# Mutating a nanobody against a polymer-forming cytoskeletal protein

The surface covered by the nanobody lay in the latter half of the target, a polymer-forming cytoskeletal protein or one domain of it. There, strands and their adjoining loops presented a mixture of hydrophobic, basic and acidic side chains.

Target sequence: MIRERQNDQGPGDAVISIIAPGMTVVGNCESDGTIRVEGSVSGSIKAGKAVVVGKKGLVSGEIFTQDAVISGRVEGSLLAASRLELKSTARIEGEVRTRRMQLEEGAVLNGTVEMGAEATKGTQPKEGASTLGRQPSSTKPSPEGTAT

Starting nanobody: EVQLVESGGGLVQPGGSLRLSCAASGRTSSISTMAWFRQAPGQEREFVAGIIVKIGLTLYADSVRGRFTNSRDNSKNTLYLQMNSLRAEDTAVYYCAAVVSGLLEFSSDPDFWAYWGQGTLVTVSS

Predicted structure:
């Protein structure tokens, strides 16, 4: 029963689209995989797996994805249906919706944060697949707490 | 080694207000994140409001945003939940929860949380 803990990174999960430094996109970017932003995007980004906004990246508009890692700037709305990680250089202004959040000291978030399944329901990326996310992460993080 | 004790529950009319308290004791300097959850009869525990202690970031479930306010006192050992504009669907046992972590992280999943209080009952009767 330990088979699934093992992630040999199935083939195909490495699809990455990159908006390079210096590039400006006005419009919508959509991918079933990961989109990395090192330039500027004005409009929407829908990524089926992840969005990574680098230190020099700027997104003005909407991000819809499962996982997001933010080191640059996002102005507008950000929905990371599963997980959001804010690095120390991150600057977010606007709305954030997610189920799990991790931050580094130094990250700045001005605006609103909504947490939980209800917060991520109505604006998820275009799904041909499962918006179900019925993930048990049987995360018994708790048990006897670290009794330190 | 962290103990959490909730208080402040009671009976209130719709539209009324209550303030809940959660006093933490024991190894409180290790607490990284605290939250309020609630559980109505026959339902699963659901996230209500939380705070990442080191940076003071407060987080809310959509159903209570604008009505409930999370805060802590200067000692950072007591978490408060000010509940305004209460509705019948807010009736539940409210639990305080905490986790000790080296990371600034938060999850609305009850399984993330290591320490729990015994709960305090809030009844909003119409």
């Amino acid at each position: 029963m330990i088979r699934e803990r093992q992630n040999d990174q199935g083939p195909g999960d490495a699809v990455i689209s990159i908006i390079a430094p210096g590039m400006t996109v006005v419009g919508n970017c959509e991918s079933d995989g990961t989109i990395r932003v090192e330039g500027s995007v004005s409009g929407s980004i829908k990524a089926g797996k992840a969005v990574v906004v680098g230190k020099k990246g700027l997104v003005s508009g909407e991000i819809f994805t499962q996982d997001a890692v933010i080191s640059g700037r996002v102005e507008g709305s950000l929905l990371a249906a599963s997980r959001l990680e804010l690095k120390s250089t991150a600057r977010i202004e606007g709305e954030v919706r997610t189920r799990r959040m991790q931050l580094e000291e130094g990250a700045v978030l001005n605006g609103t944060v909504e947490m939980g399944a209800e917060a991520t329901k109505g604006t998820q990326p275009k799904e041909g697949a499962s918006t179900l996310g019925r993930q048990p992460s049987s995360t018994k993080p708790s048990p006897e707490g670290t009794a330190t | 080694e962290v103990q959490l004790v909730e208080s402040g529950g009671g009976l209130v009319q719709p539209g009324g207000s209550l303030r809940l308290s959660c006093a933490a004791s024991g190894r409180t300097s290790s607490i990284s994140t605290m939250a309020w959850f609630r559980q109505a009869p026959g339902q699963e525990r659901e996230f209500v409001a939380g705070i990442i202690v080191k940076i003071g970031l407060t987080l809310y479930a959509d159903s209570v945003r604008g009505r409930f306010t999370n805060s802590r006192d200067n000692s950072k050992n007591t978490l408060y939940l000010q509940m305004n504009s209460l509705r019948a669907e807010d009736t539940a046992v409210y639990y305080c929860a905490a986790v000790v972590s080296g990371l600034l992280e938060f999850s609305s999943d009850p399984d993330f949380w290591a320490y729990w209080g015994q709960g305090t009952l809030v009844t909003v009767s119409s």

All structures and binding effects were computed by a model, and none was measured. Residues are numbered sequentially along each chain, without an antibody scheme.

In the starting complex, the binder's third complementarity-determining region (CDR3) ran along target residues Arg99 to Glu105, while CDR2 and the neighbouring framework covered target Thr112 to Met115. Each mutant was made from, and compared with, the working design, meaning the best so far.

## Leucine 104 to lysine

All told, the leucine 104 to lysine mutant was predicted to bind far more weakly. In CDR3, Leu104 had formed a backbone hydrogen bond with target Leu103 and packed against target Leu103 and Glu105. Lysine yielded no reliable pose, suggesting that a charge suited this site poorly despite the acidic neighbour.

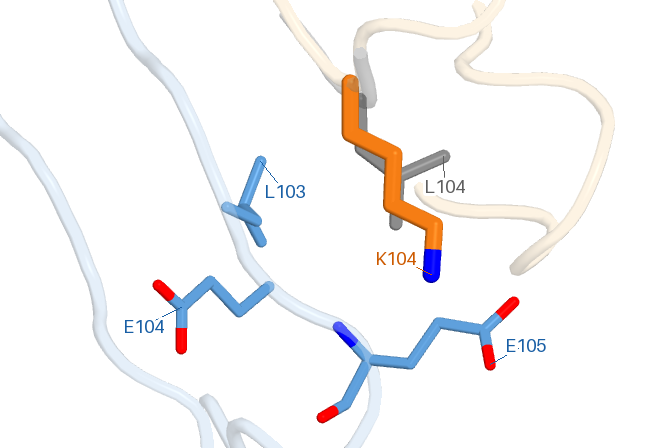
Leucine 104 to lysine beside target Leu103, Glu104 and Glu105, with the old side chain gray, the new one orange and target residues blue. The close-ups each come from a single predicted structure, whose polar contacts are dashed; some don't hold up in repeat predictions, and the text doesn't count them.

## Serine 107 to aspartate and alanine 114 to aspartate

Together, serine 107 to aspartate and alanine 114 to aspartate, both in CDR3, tended to leave predicted binding alone. Asp107 lay against target Arg100, as serine had, but formed no salt bridge. Binder residue 114 had no persistent contact in either form. The pose shifted, parting binder Arg65 from target Thr112.

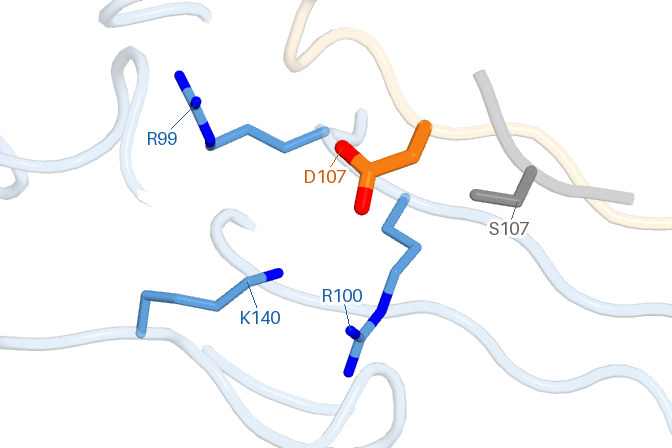
Serine 107 to aspartate with target Arg99 and Arg100.

## Alanine 114 to valine

When alanine 114 to valine was examined, modelled binding was essentially unaffected. Neither side chain engaged the target consistently, so the extra hydrophobic bulk presumably had nothing to bury against. A shift in pose again separated binder Arg65 from target Thr112.

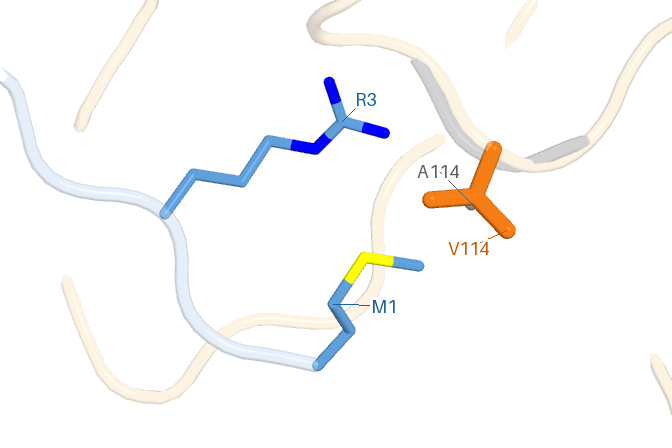
Alanine 114 to valine with target Met1 and Arg3.

## Leucine 57 to methionine and leucine 59 to tryptophan

The mutant combining leucine 57 to methionine and leucine 59 to tryptophan was expected to bind much more weakly. In CDR2, Leu57 had grazed target Met101 and Leu103, and Leu59 had rested on target Val113 and Met115. The mutant could not be placed with confidence. Tryptophan may have crowded this hydrophobic patch, although the two mutations were not separated.

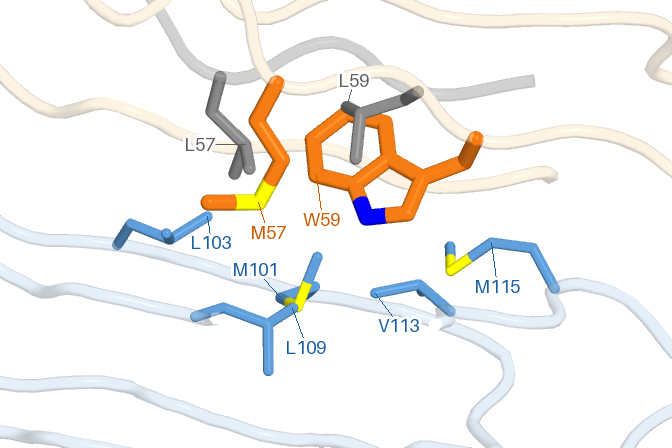
Leucine 57 to methionine and leucine 59 to tryptophan with target Met101, Leu103, Val113 and Met115.

## Tryptophan 113 to phenylalanine

Tryptophan 113 to phenylalanine tended to make little difference to computed binding. The pose moved, but neither aromatic ring at this CDR3 position held a lasting contact with the target, which probably explains the tolerance.

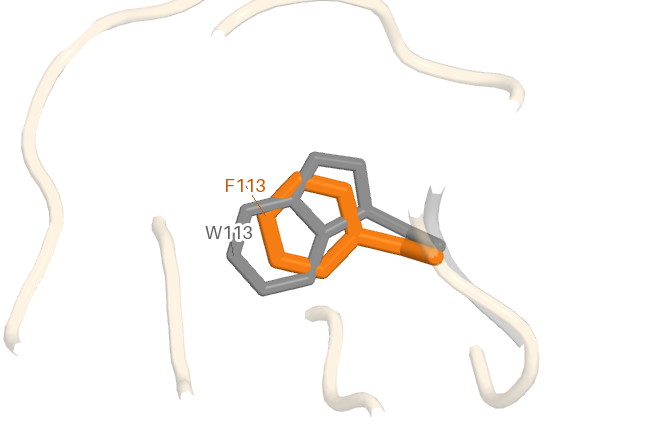
Tryptophan 113 to phenylalanine, with no target residue near enough to draw.

## Arginine 27 to aspartate and glutamate 105 to glutamine

Arginine 27 to aspartate was examined alongside glutamate 105 to glutamine, and predicted binding was diminished. Arg27 in CDR1 had made no regular contact, whereas the binder's Glu105 in CDR3 had packed against target Gln102. No dependable pose emerged. The latter mutation was the likelier cause, given its location, but neither was tested alone.

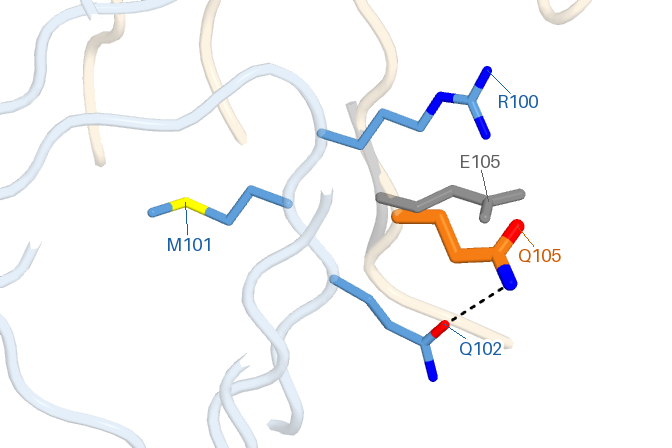
Glutamate 105 to glutamine with target Arg100, Met101 and Gln102.

## Serine 108 to phenylalanine

Overall, the serine 108 to phenylalanine mutant bound far more weakly in the model. Ser108 in CDR3 had shared a backbone hydrogen bond with target Arg99, and with phenylalanine the placement became uncertain. A large nonpolar ring probably fitted badly beside this charged target loop.

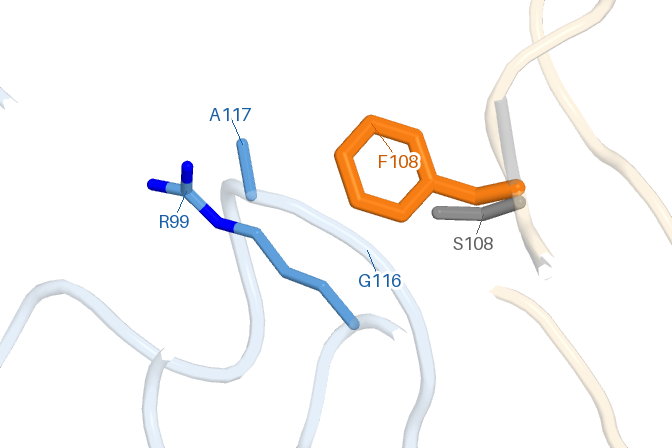
Serine 108 to phenylalanine with target Arg99, Gly116 and Ala117.

## Serine 108 to aspartate

Serine 108 to aspartate tended to improve predicted binding. Asp108 kept the backbone bond to target Arg99 and added a salt bridge to it, packing against target Arg99 and Gly116, and a hydrogen bond to the Gly116 backbone. A short carboxylate can both pair with arginine and accept a backbone hydrogen bond. These gains apparently outweighed the loss of binder Arg65's contact with target Thr112 as the pose shifted. The mutant became the working design.

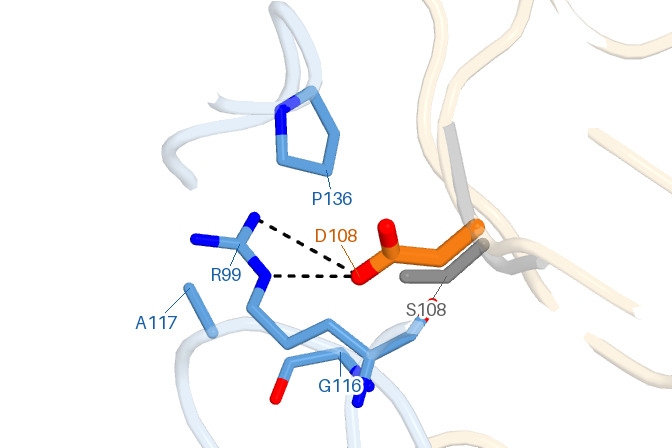
Serine 108 to aspartate with target Arg99, Gly116 and Ala117.

## Leucine 59 to proline

With leucine 59 to proline, modelled binding was enhanced. Proline covered target Val113 and Met115 as leucine had, but the pose adjusted, bringing binder Leu57 onto target Met101 and binder Arg65 near the like-charged target Arg97. The compact ring may have let CDR2 settle more favourably on the hydrophobic patch. Pro59 joined Asp108 in the working design.

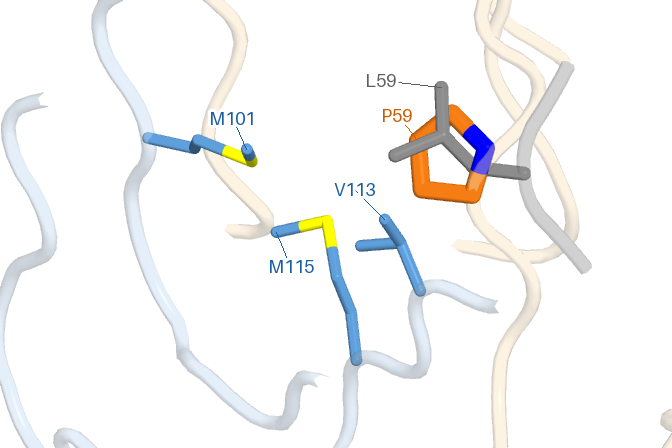
Leucine 59 to proline with target Met101, Val113 and Met115.

## Lysine 54 to arginine and leucine 104 to glycine

Taken as a whole, the mutant with lysine 54 to arginine and leucine 104 to glycine was predicted to bind more weakly. Lys54 in CDR2 had packed against target Glu105 and formed a salt bridge with it, whereas arginine only brushed it. Gly104 retained the backbone bond to target Leu103 but had no side chain to pack. Either loss could have been responsible, and a new contact between binder Leu103 and target Gln102 in the shifted pose did not compensate.

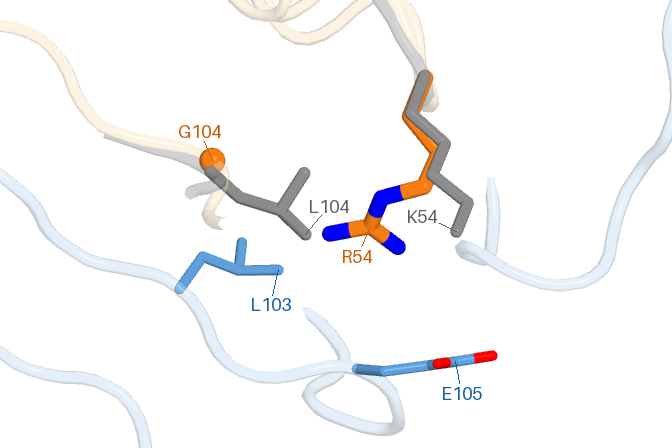
Lysine 54 to arginine and leucine 104 to glycine with target Leu103 and Glu105.

## Leucine 104 to valine

Leucine 104 to valine tended to worsen computed binding sharply. Valine preserved the backbone bond and packing with target Leu103 but no longer reached target Glu105, against which binder Lys54 also stopped packing as the pose moved. Shorter reach seemed an incomplete explanation, since the glycine-containing mutant had suffered less. Branching next to the backbone may also have mattered.

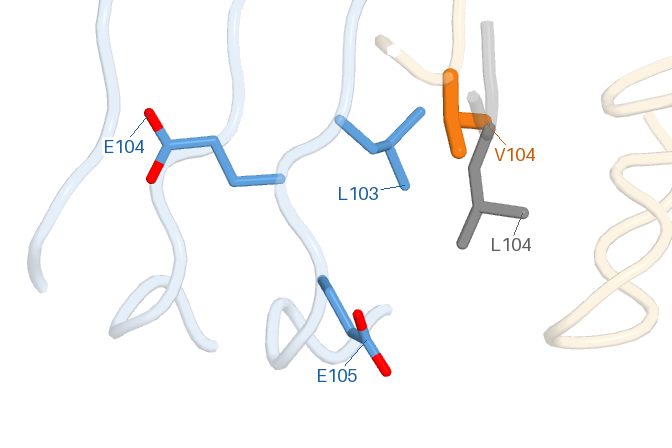
Leucine 104 to valine with target Leu103, Glu104 and Glu105.

## Aspartate 108 to glutamate

Aspartate 108 to glutamate was examined next, and expected binding was reduced. Glutamate maintained the backbone bond, packing and salt bridge with target Arg99, and also touched target Met115. The contacts therefore did not explain the decline, though the longer side chain and altered pose suggested a less favourable geometry.

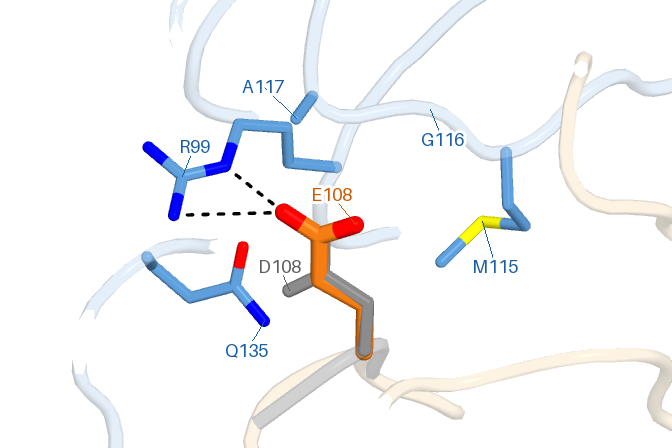
Aspartate 108 to glutamate with target Arg99, Met115 and Gly116.

## Threonine 58 to aspartate

On balance, the threonine 58 to aspartate mutant bound more weakly in the prediction. Thr58 in CDR2 had only skimmed target Val113, and aspartate made no stable contact. Binder Ile52 gained packing against target Leu103, while binder Leu104 lost its contact with target Glu105, so the effect may have been indirect.

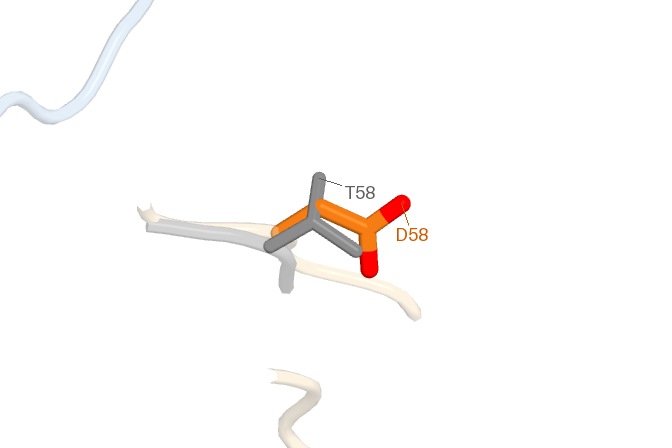
Threonine 58 to aspartate, with no target residue within drawing range.

## Leucine 104 to tyrosine

Leucine 104 to tyrosine tended to leave modelled binding where it was. Tyrosine reproduced the backbone bond and the packing against target Leu103 and Glu105, although binder Lys54 ceased to pack on that glutamate in the adjusted pose. The site apparently accepted another large, uncharged side chain, but leucine was retained.

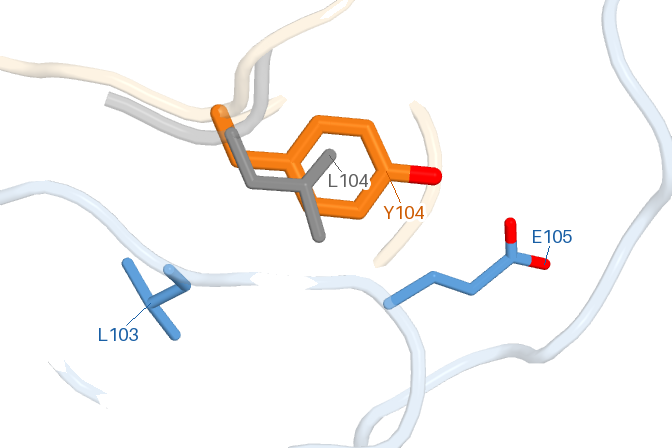
Leucine 104 to tyrosine with target Leu103 and Glu105.

## Lysine 54 to threonine

When lysine 54 to threonine was tested, predicted binding was diminished. Short and neutral, threonine lost both the salt bridge and the packing with target Glu105. This mutant isolated the position and suggested that lysine's reach and charge were useful there.

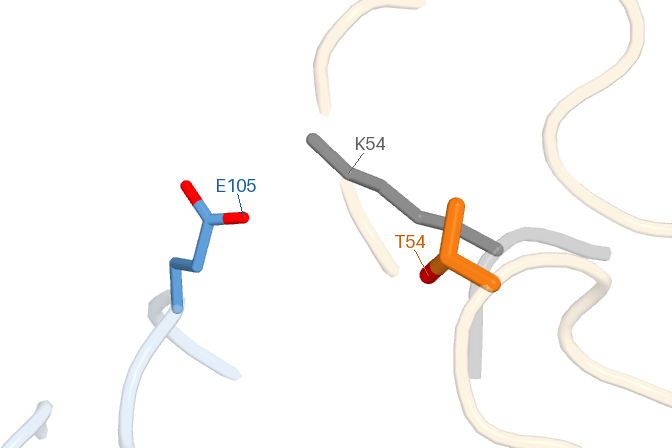
Lysine 54 to threonine with target Glu105.

## Serine 107 to alanine

All told, the serine 107 to alanine mutant was computed to bind much more weakly. Ser107 had lain against target Arg100, and removing its hydroxyl left no trustworthy pose. Since aspartate had been tolerated in a double mutant, the position seemed to need a small side chain capable of hydrogen bonding.

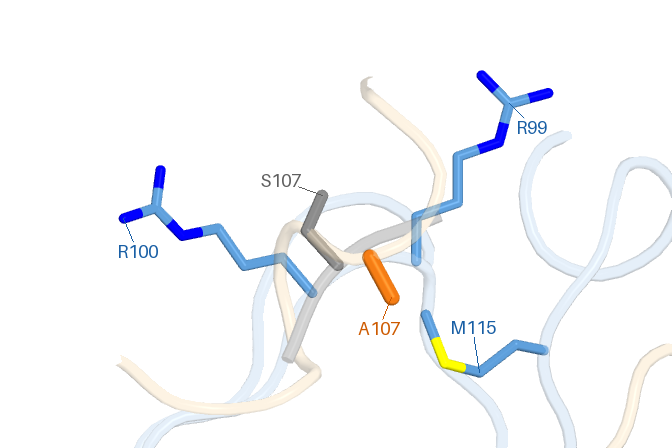
Serine 107 to alanine with target Arg99, Arg100 and Met115.

## Aspartate 108 to asparagine

Aspartate 108 to asparagine tended to worsen predicted binding greatly. Asparagine held the backbone bond to target Arg99 but lost the salt bridge and packing there, leaning instead on target Met115. In the shifted pose, binder Arg65 left target Arg97 and returned to target Thr112. Because the two side chains are nearly the same size, the result pointed to the importance of the negative charge.

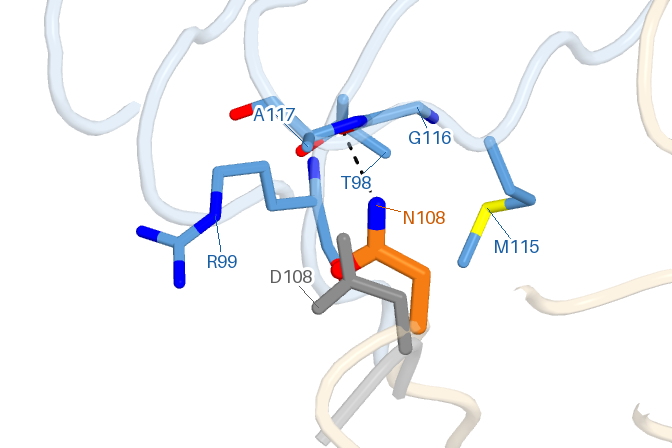
Aspartate 108 to asparagine with target Arg99, Met115 and Gly116.

## Threonine 33 to alanine and proline 59 to isoleucine

Threonine 33 to alanine was examined with proline 59 to isoleucine, and modelled binding was greatly enhanced. Residue 33 in CDR1 had no sustained contact before or after, and Ile59 packed against target Val113 and Met115 as proline had. Binder Lys54 lost its packing on target Glu105, and binder Leu57 left target Met101. These changes did not account for the gain. Isoleucine may have filled the patch better, but neither mutation could be credited alone. Both were carried forward.

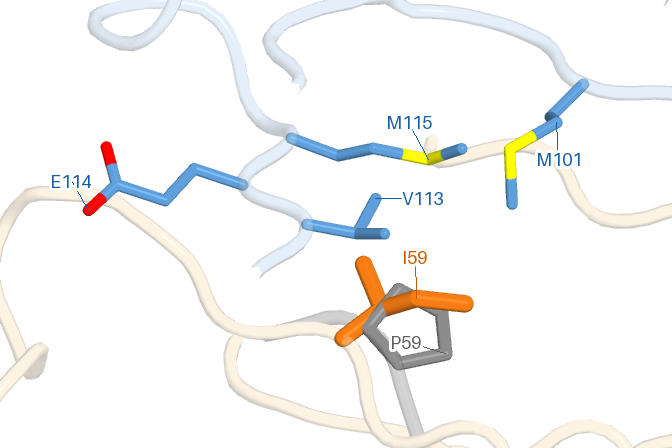
Proline 59 to isoleucine with target Met101, Val113 and Met115.

## The resulting design

The best design overall differed from the start by threonine 33 to alanine, leucine 59 to isoleucine and serine 108 to aspartate. It was predicted to bind far more strongly than the starting nanobody, through a confidently modelled interface.

Final nanobody: EVQLVESGGGLVQPGGSLRLSCAASGRTSSISAMAWFRQAPGQEREFVAGIIVKIGLTIYADSVRGRFTNSRDNSKNTLYLQMNSLRAEDTAVYYCAAVVSGLLEFSDDPDFWAYWGQGTLVTVSS

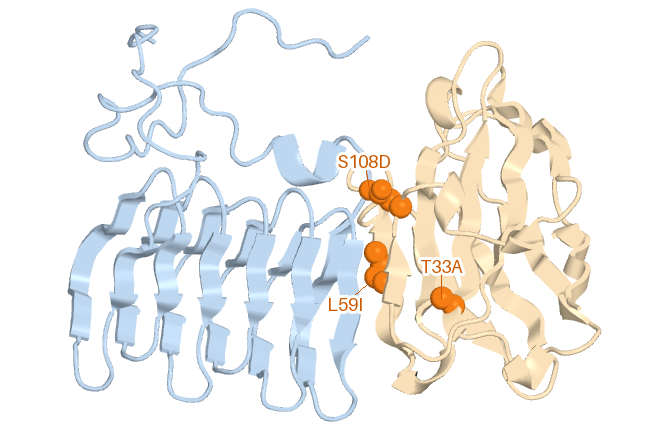
The whole final complex, with the target pale blue, the binder pale orange and side chains differing from the start as orange spheres.

## What the target asked of a binder

The predictions favoured backbone pairing along both target segments. Binder Leu104, Phe106 and Asp108 bonded to target Leu103, Met101 and Arg99, respectively, and binder Tyr60 to target Val113 and Met115. Target Met115 also supported binder Phe47, Ile59 and Phe106, making a hydrophobic centre. At binder position 59, a nonpolar side chain of modest size was preferred, with isoleucine, accompanied by Ala33, faring best.

Around this centre, the model favoured complementary charges: binder Asp108 against target Arg99, and binder Lys54 against target Glu105. Binder Arg65 similarly paired with target Glu114, although it was never varied. Binder position 104 suited leucine or tyrosine, and position 107 a small polar residue such as serine, which in the final complex bonded to the backbone of target Arg99. Binder positions 113 and 114 tolerated the changes tried without benefit.

The predictions argued against lysine or valine at binder position 104, alanine at 107, threonine at 54 and aspartate at 58, and more tentatively against tryptophan at 59 and glutamine at 105. Position 108 was particularly exacting, as phenylalanine, asparagine and even glutamate all fell short of the short acidic side chain of aspartate.